Side-chain replacements in a minibinder against a Rhodospirillales N-acetyltransferase

A tryptophan on one of the target's helices marks the site on this N-acetyltransferase from Rhodospirillales. Nonpolar side chains from neighbouring strands lie around it, with a lysine and several glutamates nearby. The binder is a helical protein of 64 residues. All structures and binding changes described here are computational predictions, not observations.

Target sequence: MILWAEDENEAAKVAQWAALRIPHVSSFGPCQAAAVERHGRTAAVVVFHDWQDVGRSLQVSIAAETPLWASRATLAGLLRYAFVRAGAEVLWSAMPSDNVRAIKFNTGIGFKREAVLRRRFGPKRHAVITSMTRQEWQRSQWGNA

Starting binder sequence: MSEEAYEEALRIAKDFLRNPESSFEEFAAKIRAILERQGITSPRAQIQIMFALIFRALREARRR

Predicted complex (target, then binder):
Amino acid sequence: MILWAEDENEAAKVAQWAALRIPHVSSFGPCQAAAVERHGRTAAVVVFHDWQDVGRSLQVSIAAETPLWASRATLAGLLRYAFVRAGAEVLWSAMPSDNVRAIKFNTGIGFKREAVLRRRFGPKRHAVITSMTRQEWQRSQWGNA
Amino acid sequence: MSEEAYEEALRIAKDFLRNPESSFEEFAAKIRAILERQGITSPRAQIQIMFALIFRALREARRR
């Protein structure tokens, strides 16, 4: 089940859970956030942030308690928020280069690896950038749901 | 933790969720005080309970 924040105050408070778990992040700025529940427990928080008007780009950040945090329906709903409700042309994420599980999760659901940003997370921690375009989403299992 | 302690903590979480002027630091201090009296002292466990309370309060706000 996806439990959406309904205003900026709620979004900031929901996103704080993720901020405490993501390296070198104190806040996300203006954002939308959701708690993902499984079996009556919070399994993850998803934060959509850093909207940029020109490219209609949107960043997503995820902190999860378990690798099994998302059902297919949950993933479909989250991507539908990004590409339909928010109207993004590209959805992207940044992960520490040593977080192999998160990188594999993103590529497994259809994100493509695009770049490495050196020192994004500190002197010895780089970021792997992955993205999905709206067109890629539309062609995927997620856009045909 | 006792039912009474839980209900007090949930009330604090509801107040935190509703008030745009509230800070996480003040919320955390209030919840920690309750949890320490209940013998819950692990920082990891305390943070997990703080957010379980926030998300419970959020869920209850949506039931209306």
């Amino acid at each position: 089940m996806i439990l959406w924040a309904e205003d900026e105050n709620e979004a900031a408070k929901v996103a704080q859970w993720a901020a405490l778990r993501i390296p070198h992040v104190s806040s996300f700025g203006p954002c939308q956030a959701a708690a993902v529940e499984r079996h009556g427990r919070t399994a993850a928080v998803v934060v959509f942030h850093d909207w940029q008007d020109v490219g209609r780009s949107l960043q997503v950040s995820i902190a999860a308690e378990t690798p099994l945090w998302a059902s297919r329906a949950t993933l479909a709903g989250l991507l539908r928020y990004a590409f339909v409700r928010a109207g993004a042309e590209v959805l992207w994420s940044a992960m520490p280069s040593d977080n192999v599980r998160a990188i594999k999760f993103n590529t497994g659901i259809g994100f493509k690896r695009e770049a490495v940003l050196r020192r994004r997370f500190g002197p010895k921690r780089h970021a792997v950038i992955t993205s999905m375009t709206r067109q890629e989403w539309q062609r995927s299992q997620w856009g045909n749901a | 933790m006792s039912e009474e302690a839980y209900e007090e903590a949930l009330r604090i979480a509801k107040d935190f969720l509703r008030n745009p002027e509230s800070s996480f630091e003040e919320f955390a201090a209030k919840i920690r005080a309750i949890l320490e009296r209940q013998g819950i002292t692990s920082p990891r466990a305390q943070i997990q309970i703080m957010f379980a309370l926030i998300f419970r309060a959020l869920r209850e706000a949506r039931r209306r």

In the starting model, the binder's third helix lays Phe51 and Phe55 against the target's Trp17 and its neighbours, while binder Arg59 and Arg62 pair with target glutamates. The end of the binder's first helix and the following loop meet target Asn9, Glu10 and Lys13. Each variant is compared with its parent, the best design up to that point.

Variant 1. With phenylalanine in place of the binder's Leu17, the predicted hold on the target is looser than the parent's. Leu17, on the first helix, rests against target Glu10 and forms a backbone hydrogen bond to target Asn9. The variant cannot be placed reliably on the target, so whether the ring itself fits this spot is left open.

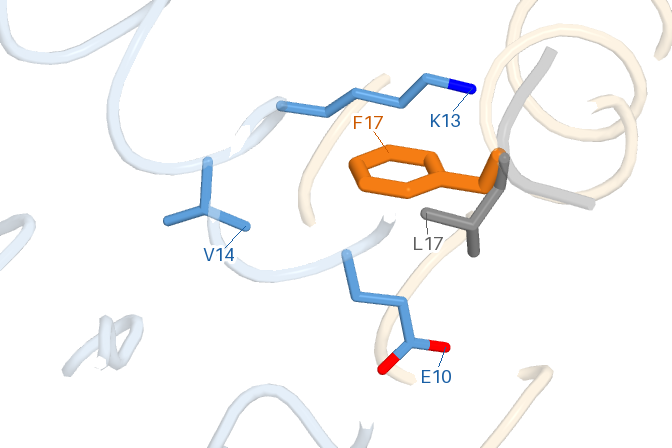
Phenylalanine in place of binder Leu17 near target Glu10, Lys13 and Val14, with the old side chain gray, the new one orange and target residues blue. Only one of the repeated predictions is pictured each time, with dashes for its possible hydrogen bonds; the text goes by what most predictions agree on, which may be fewer bonds.

Variant 2. The modelled interface with histidine in place of binder Phe51 is much less stable. In the parent, Phe51 lies against target Gln16, Trp17 and Leu20. The variant's position on the target is uncertain, but a smaller, polar ring is plausibly a poor partner for this largely nonpolar surface.

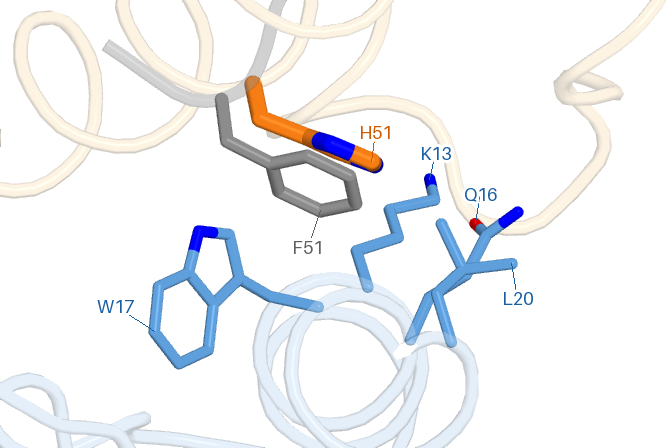
Histidine in place of binder Phe51, with target Lys13, Gln16, Trp17 and Leu20.

Variant 3. With both phenylalanine in place of Leu17 and histidine in place of Phe51 in the binder, predicted recognition of the target is poorer. Again no dependable binding arrangement emerges. The setback is smaller than with His51 alone, although there are no trustworthy contacts to explain why.

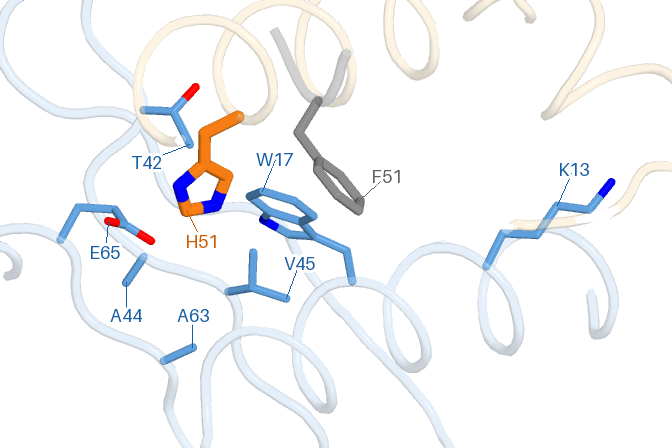
Histidine in place of binder Phe51, with target residues including Lys13, Trp17, Thr42 and Val45.

Variant 4. If alanine goes in place of binder Phe51, the parent is expected to remain the better binder. The model does not settle how this variant sits. A methyl group cannot cover the surface that the phenyl ring covers on target Trp17 and Leu20, which suggests that position 51 needs bulk as well as nonpolar character.

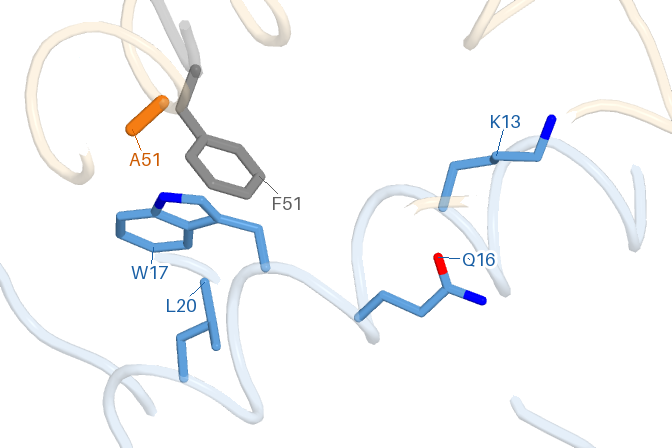
Alanine in place of binder Phe51, with target Lys13, Gln16, Trp17 and Leu20.

Variant 5. Lysine in place of binder Leu58 gives a far looser predicted hold. Leu58, on the third helix, meets Leu3 on a target strand, and the variant has no well-defined placement. A likely cost is the introduction of a charge into a leucine-to-leucine contact, even with target glutamates in the vicinity.

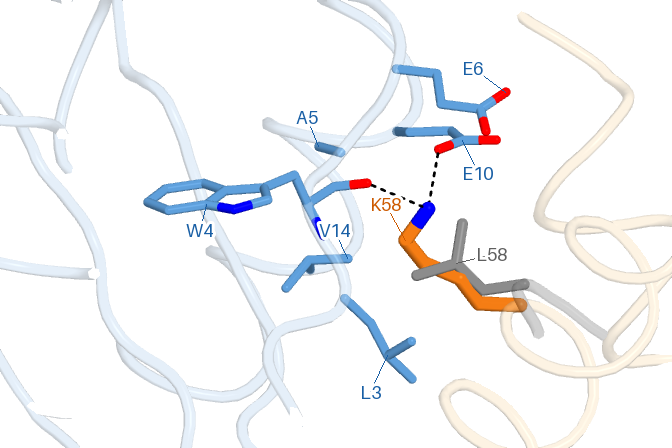
Lysine in place of binder Leu58, with target Leu3, Trp4, Ala5, Glu6, Glu10 and Val14.

Variant 6. With serine in place of Arg18 and leucine in place of Ile47 in the binder, the modelled interface is more stable. Ser18 only grazes target Asn9, as the arginine does. Leu47 brushes target Leu20, whereas the isoleucine has no persistent contact. Elsewhere, binder Arg59 gains a hydrogen bond to the backbone of target Gly40, and binder Phe55 loses touch with target Val14. Leucine generally suits a helix better than isoleucine does, but neither replacement can be credited separately. Both are carried forward.

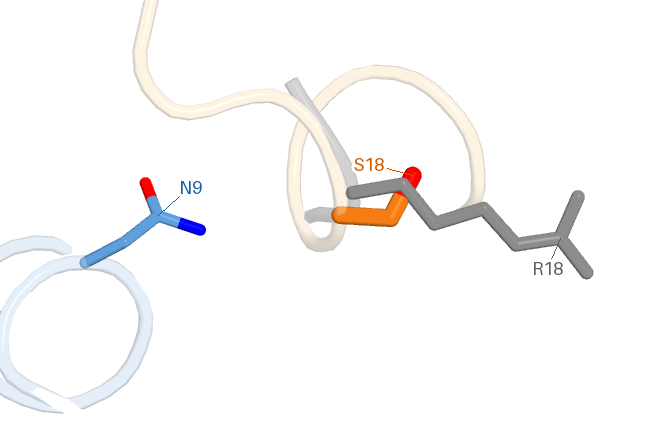
Serine in place of binder Arg18, with target Asn9.

Variant 7. With alanine in place of binder Ser22 and glutamate in place of binder Leu58, predicted recognition is far poorer. The variant cannot be positioned with confidence. Alanine lacks the hydroxyl with which Ser22, in the loop, can hydrogen-bond to target Lys13. Glutamate brings a negative charge to the contact with target Leu3, near target Glu10. Either change could be responsible.

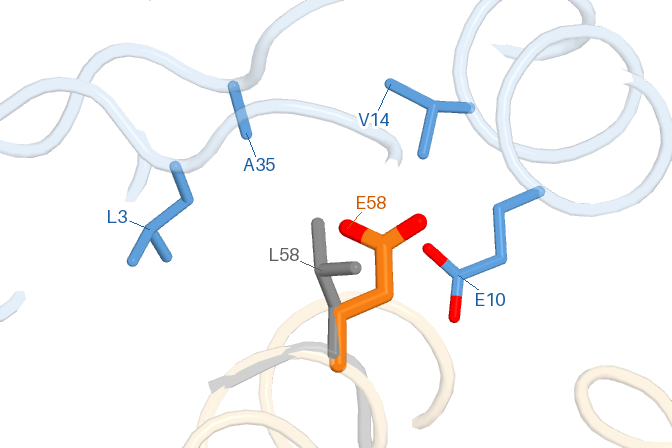
Glutamate in place of binder Leu58, with the variant laid onto the earlier design's pose beside target Leu3, Glu10, Val14 and Ala35.

Variant 8. With glutamine in place of binder Arg56, the parent is predicted to be outperformed. Neither side chain at this third-helix position makes lasting contact with the target, and the hydrogen bond from binder Arg59 to target Gly40 disappears. The contacts therefore do not account for the gain. Gln56 is kept in the new parent.

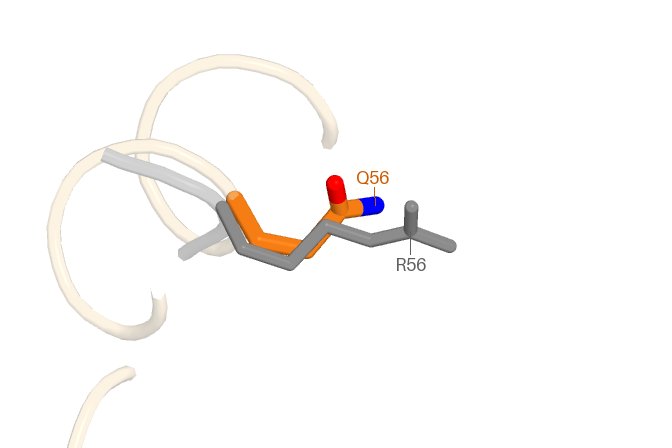
Glutamine in place of binder Arg56, with no target residue close enough to be drawn.

Variant 9. Tyrosine in place of Phe16 together with histidine in place of Phe51 loosens the binder's computed hold. Tyr16 preserves both the backbone hydrogen bond and the side-chain contact with target Lys13. His51 still touches target Trp17 but no longer reaches Gln16 or Leu20. This reduced coverage agrees with variant 2 and makes His51 the likelier cause, though Tyr16 is not tested alone.

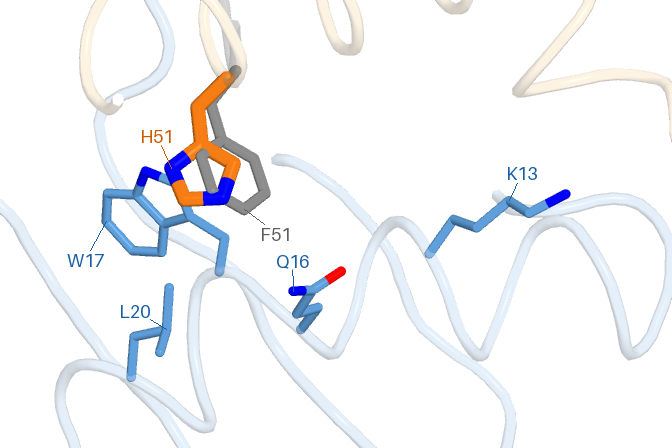
Histidine in place of binder Phe51, with target Lys13, Gln16, Trp17 and Leu20.

Variant 10. The interface with isoleucine in place of binder Leu17 is predicted to be less stable. The backbone hydrogen bond to target Asn9 survives, but the side chain loses target Glu10. Binder Leu58 now touches that glutamate, and binder Phe55 trades target Val45 for Val14. Isoleucine branches close to the backbone and may lack the reach that this position needs.

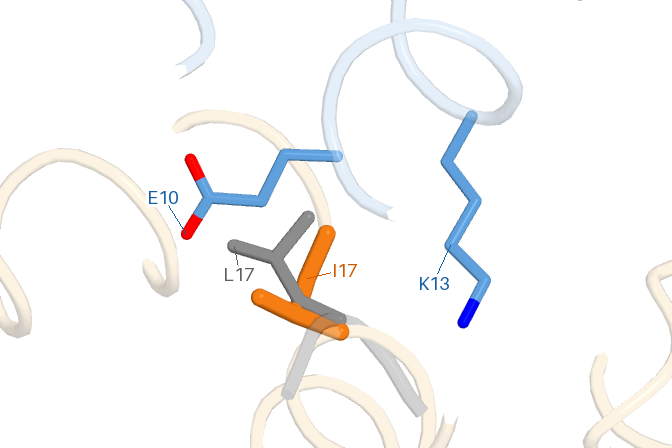
Isoleucine in place of binder Leu17, with target Glu10 and Lys13.

Variant 11. With leucine in place of Phe51 and proline in place of Arg62 in the binder, modelled recognition is poorer. In the parent, Arg62 forms salt bridges with target Glu6 and Glu10, hydrogen-bonds to the backbone of target Trp4 and touches target Leu3. Proline, which also tends to disrupt helices, keeps only a faint contact with Glu6. The binder shifts, and Leu51 meets target Trp17, Thr42 and Val45, leaving Gln16 and Leu20. Binder Phe24 and Leu47 gain contacts around target Trp17, while binder Leu17, Pro20 and Phe55 each lose one. The cost cannot be divided between the two replacements.

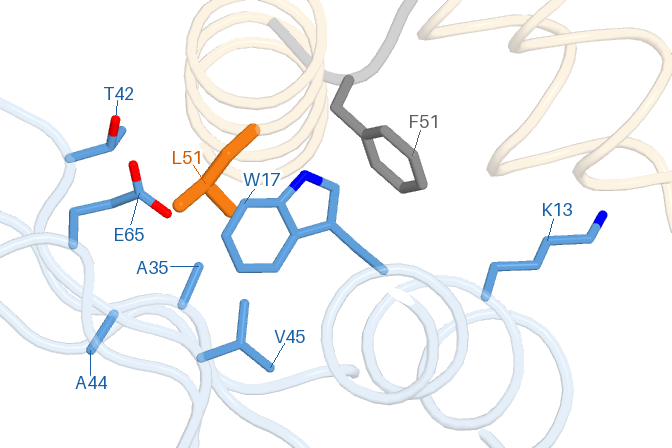
Leucine in place of binder Phe51, with target residues including Trp17, Ala35, Thr42 and Val45.

Variant 12. With phenylalanine in place of binder Leu17, the variant is expected to outperform its parent. The ring retains leucine's contact with target Glu10 and extends to target Lys13 and Val14, while the backbone hydrogen bond to Asn9 persists. Broader coverage of the target helix plausibly explains the gain. The same replacement is unfavorable in variant 1, whose parent lacks Ser18, Leu47 and Gln56, so its value appears to depend on the surrounding sequence. Phe17 is carried forward.

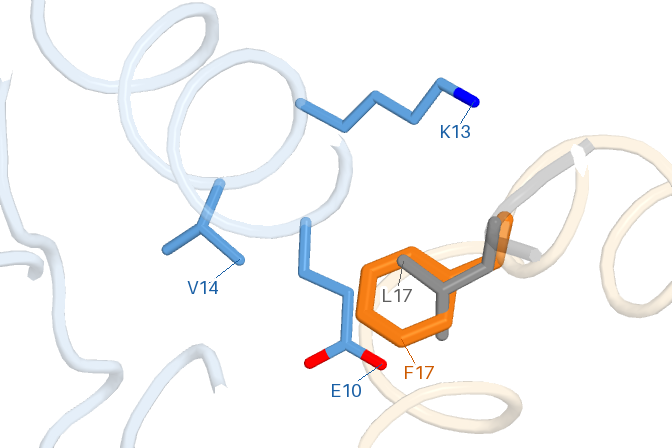
Phenylalanine in place of binder Leu17, with target Glu10, Lys13 and Val14.

Variant 13. With leucine in place of binder Phe55, the predicted hold is looser. Phe55 occupies a patch formed by target Trp17, Ala35, Thr42 and Val45. Leucine falls short of Ala35, and binder Phe24 also loses its contact with target Gln16. The patch seems to need the length and flat face of the ring.

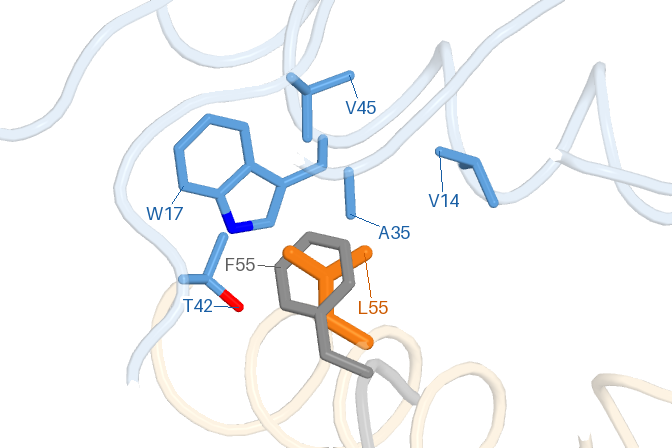
Leucine in place of binder Phe55, with target Val14, Trp17, Ala35, Thr42 and Val45.

Variant 14. The computed interface with glutamate in place of binder Arg62 is much less stable. Contact with target Leu3 remains, but both salt bridges and the hydrogen bond to the backbone of target Trp4 are gone. The new carboxylate sits close to target Glu6, so attraction probably gives way to repulsion.

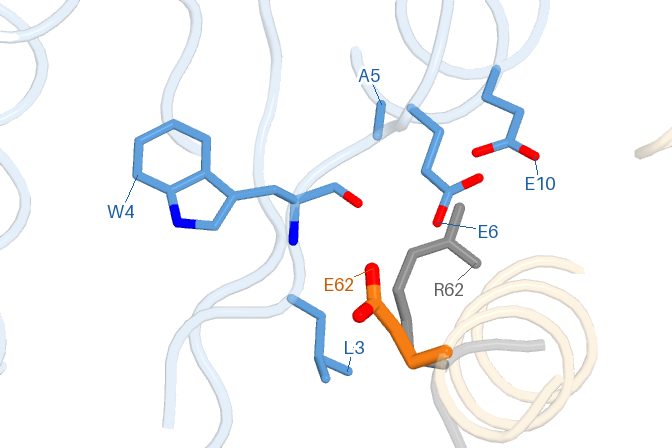
Glutamate in place of binder Arg62, with target Leu3, Trp4, Ala5, Glu6 and Glu10.

Variant 15. With glutamate in place of Gln48 and leucine in place of Phe55 in the binder, predicted recognition is poorer. Gln48 has no regular partner on the target, and Glu48 only skims target Arg21. Leu55 keeps target Trp17 and Thr42 but misses Ala35 and Val45, and binder Phe24 again loses target Gln16. The result resembles variant 13, with no sign that the added charge makes up for the missing ring.

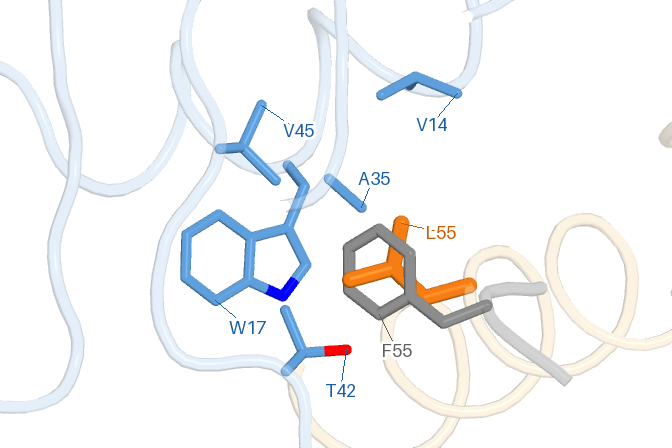
Leucine in place of binder Phe55, with target Val14, Trp17, Ala35, Thr42 and Val45.

Variant 16. If tyrosines go in place of both Phe17 and Leu58 in the binder, the parent is expected to be by far the better binder. The model finds no reliable fit for the variant. Tyr17 adds a hydroxyl to a ring lying against target Glu10, Lys13 and Val14, and Tyr58 brings extra bulk and polarity to target Leu3. Crowding or a buried hydroxyl at either position could explain the loss.

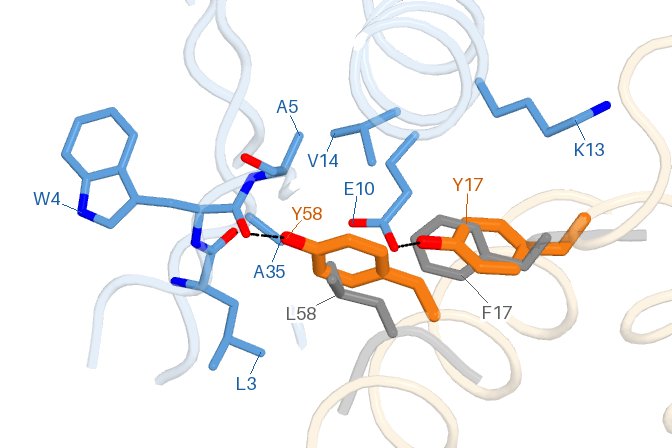
Tyrosines in place of binder Leu58 and Phe17, with target residues including Leu3, Glu10, Lys13 and Val14.

The best design overall is variant 12, which carries Phe17, Ser18, Leu47 and Gln56. It is predicted to bind far better than the starting design, and its interface is modelled with confidence.

Final binder sequence: MSEEAYEEALRIAKDFFSNPESSFEEFAAKIRAILERQGITSPRAQLQIMFALIFQALREARRR

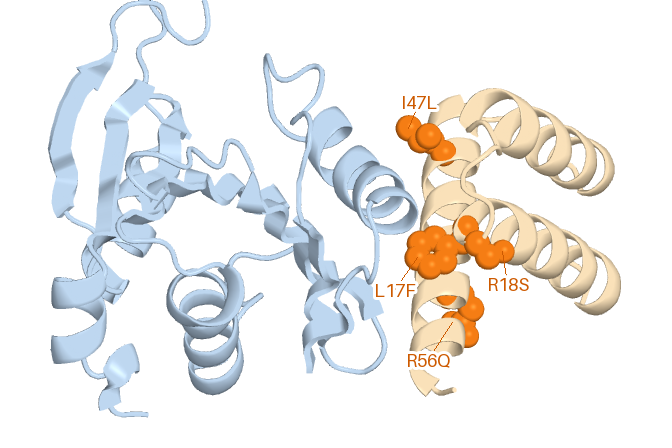
The whole final complex, with the target pale blue, the binder pale orange and the side chains that differ from the start as orange spheres.

The predictions favor a binder that surrounds the target's Trp17 with large nonpolar rings, with binder Phe51 extending toward target Gln16 and Leu20, and binder Phe55 toward target Ala35, Thr42 and Val45. They favor leucine at binder position 58, against target Leu3, and arginine at position 62, where it can reach target Glu6, Glu10 and the Trp4 backbone. Phenylalanine at binder position 17 is preferred once Ser18, Leu47 and Gln56 are present, although those three barely meet the target, if at all. The best model also retains hydrogen bonds from binder Phe16, Asn19 and Ser22 to target Lys13, and a salt bridge from binder Arg59 to target Glu37, none of them tested in isolation.

The predictions disfavor smaller or polar side chains at binder position 51, leucine at 55, isoleucine at 17, lysine at 58 and glutamate at 62. Glutamate or tyrosine at 58, tyrosine at 17 and proline at 62 also warrant caution, though each is seen only alongside another replacement.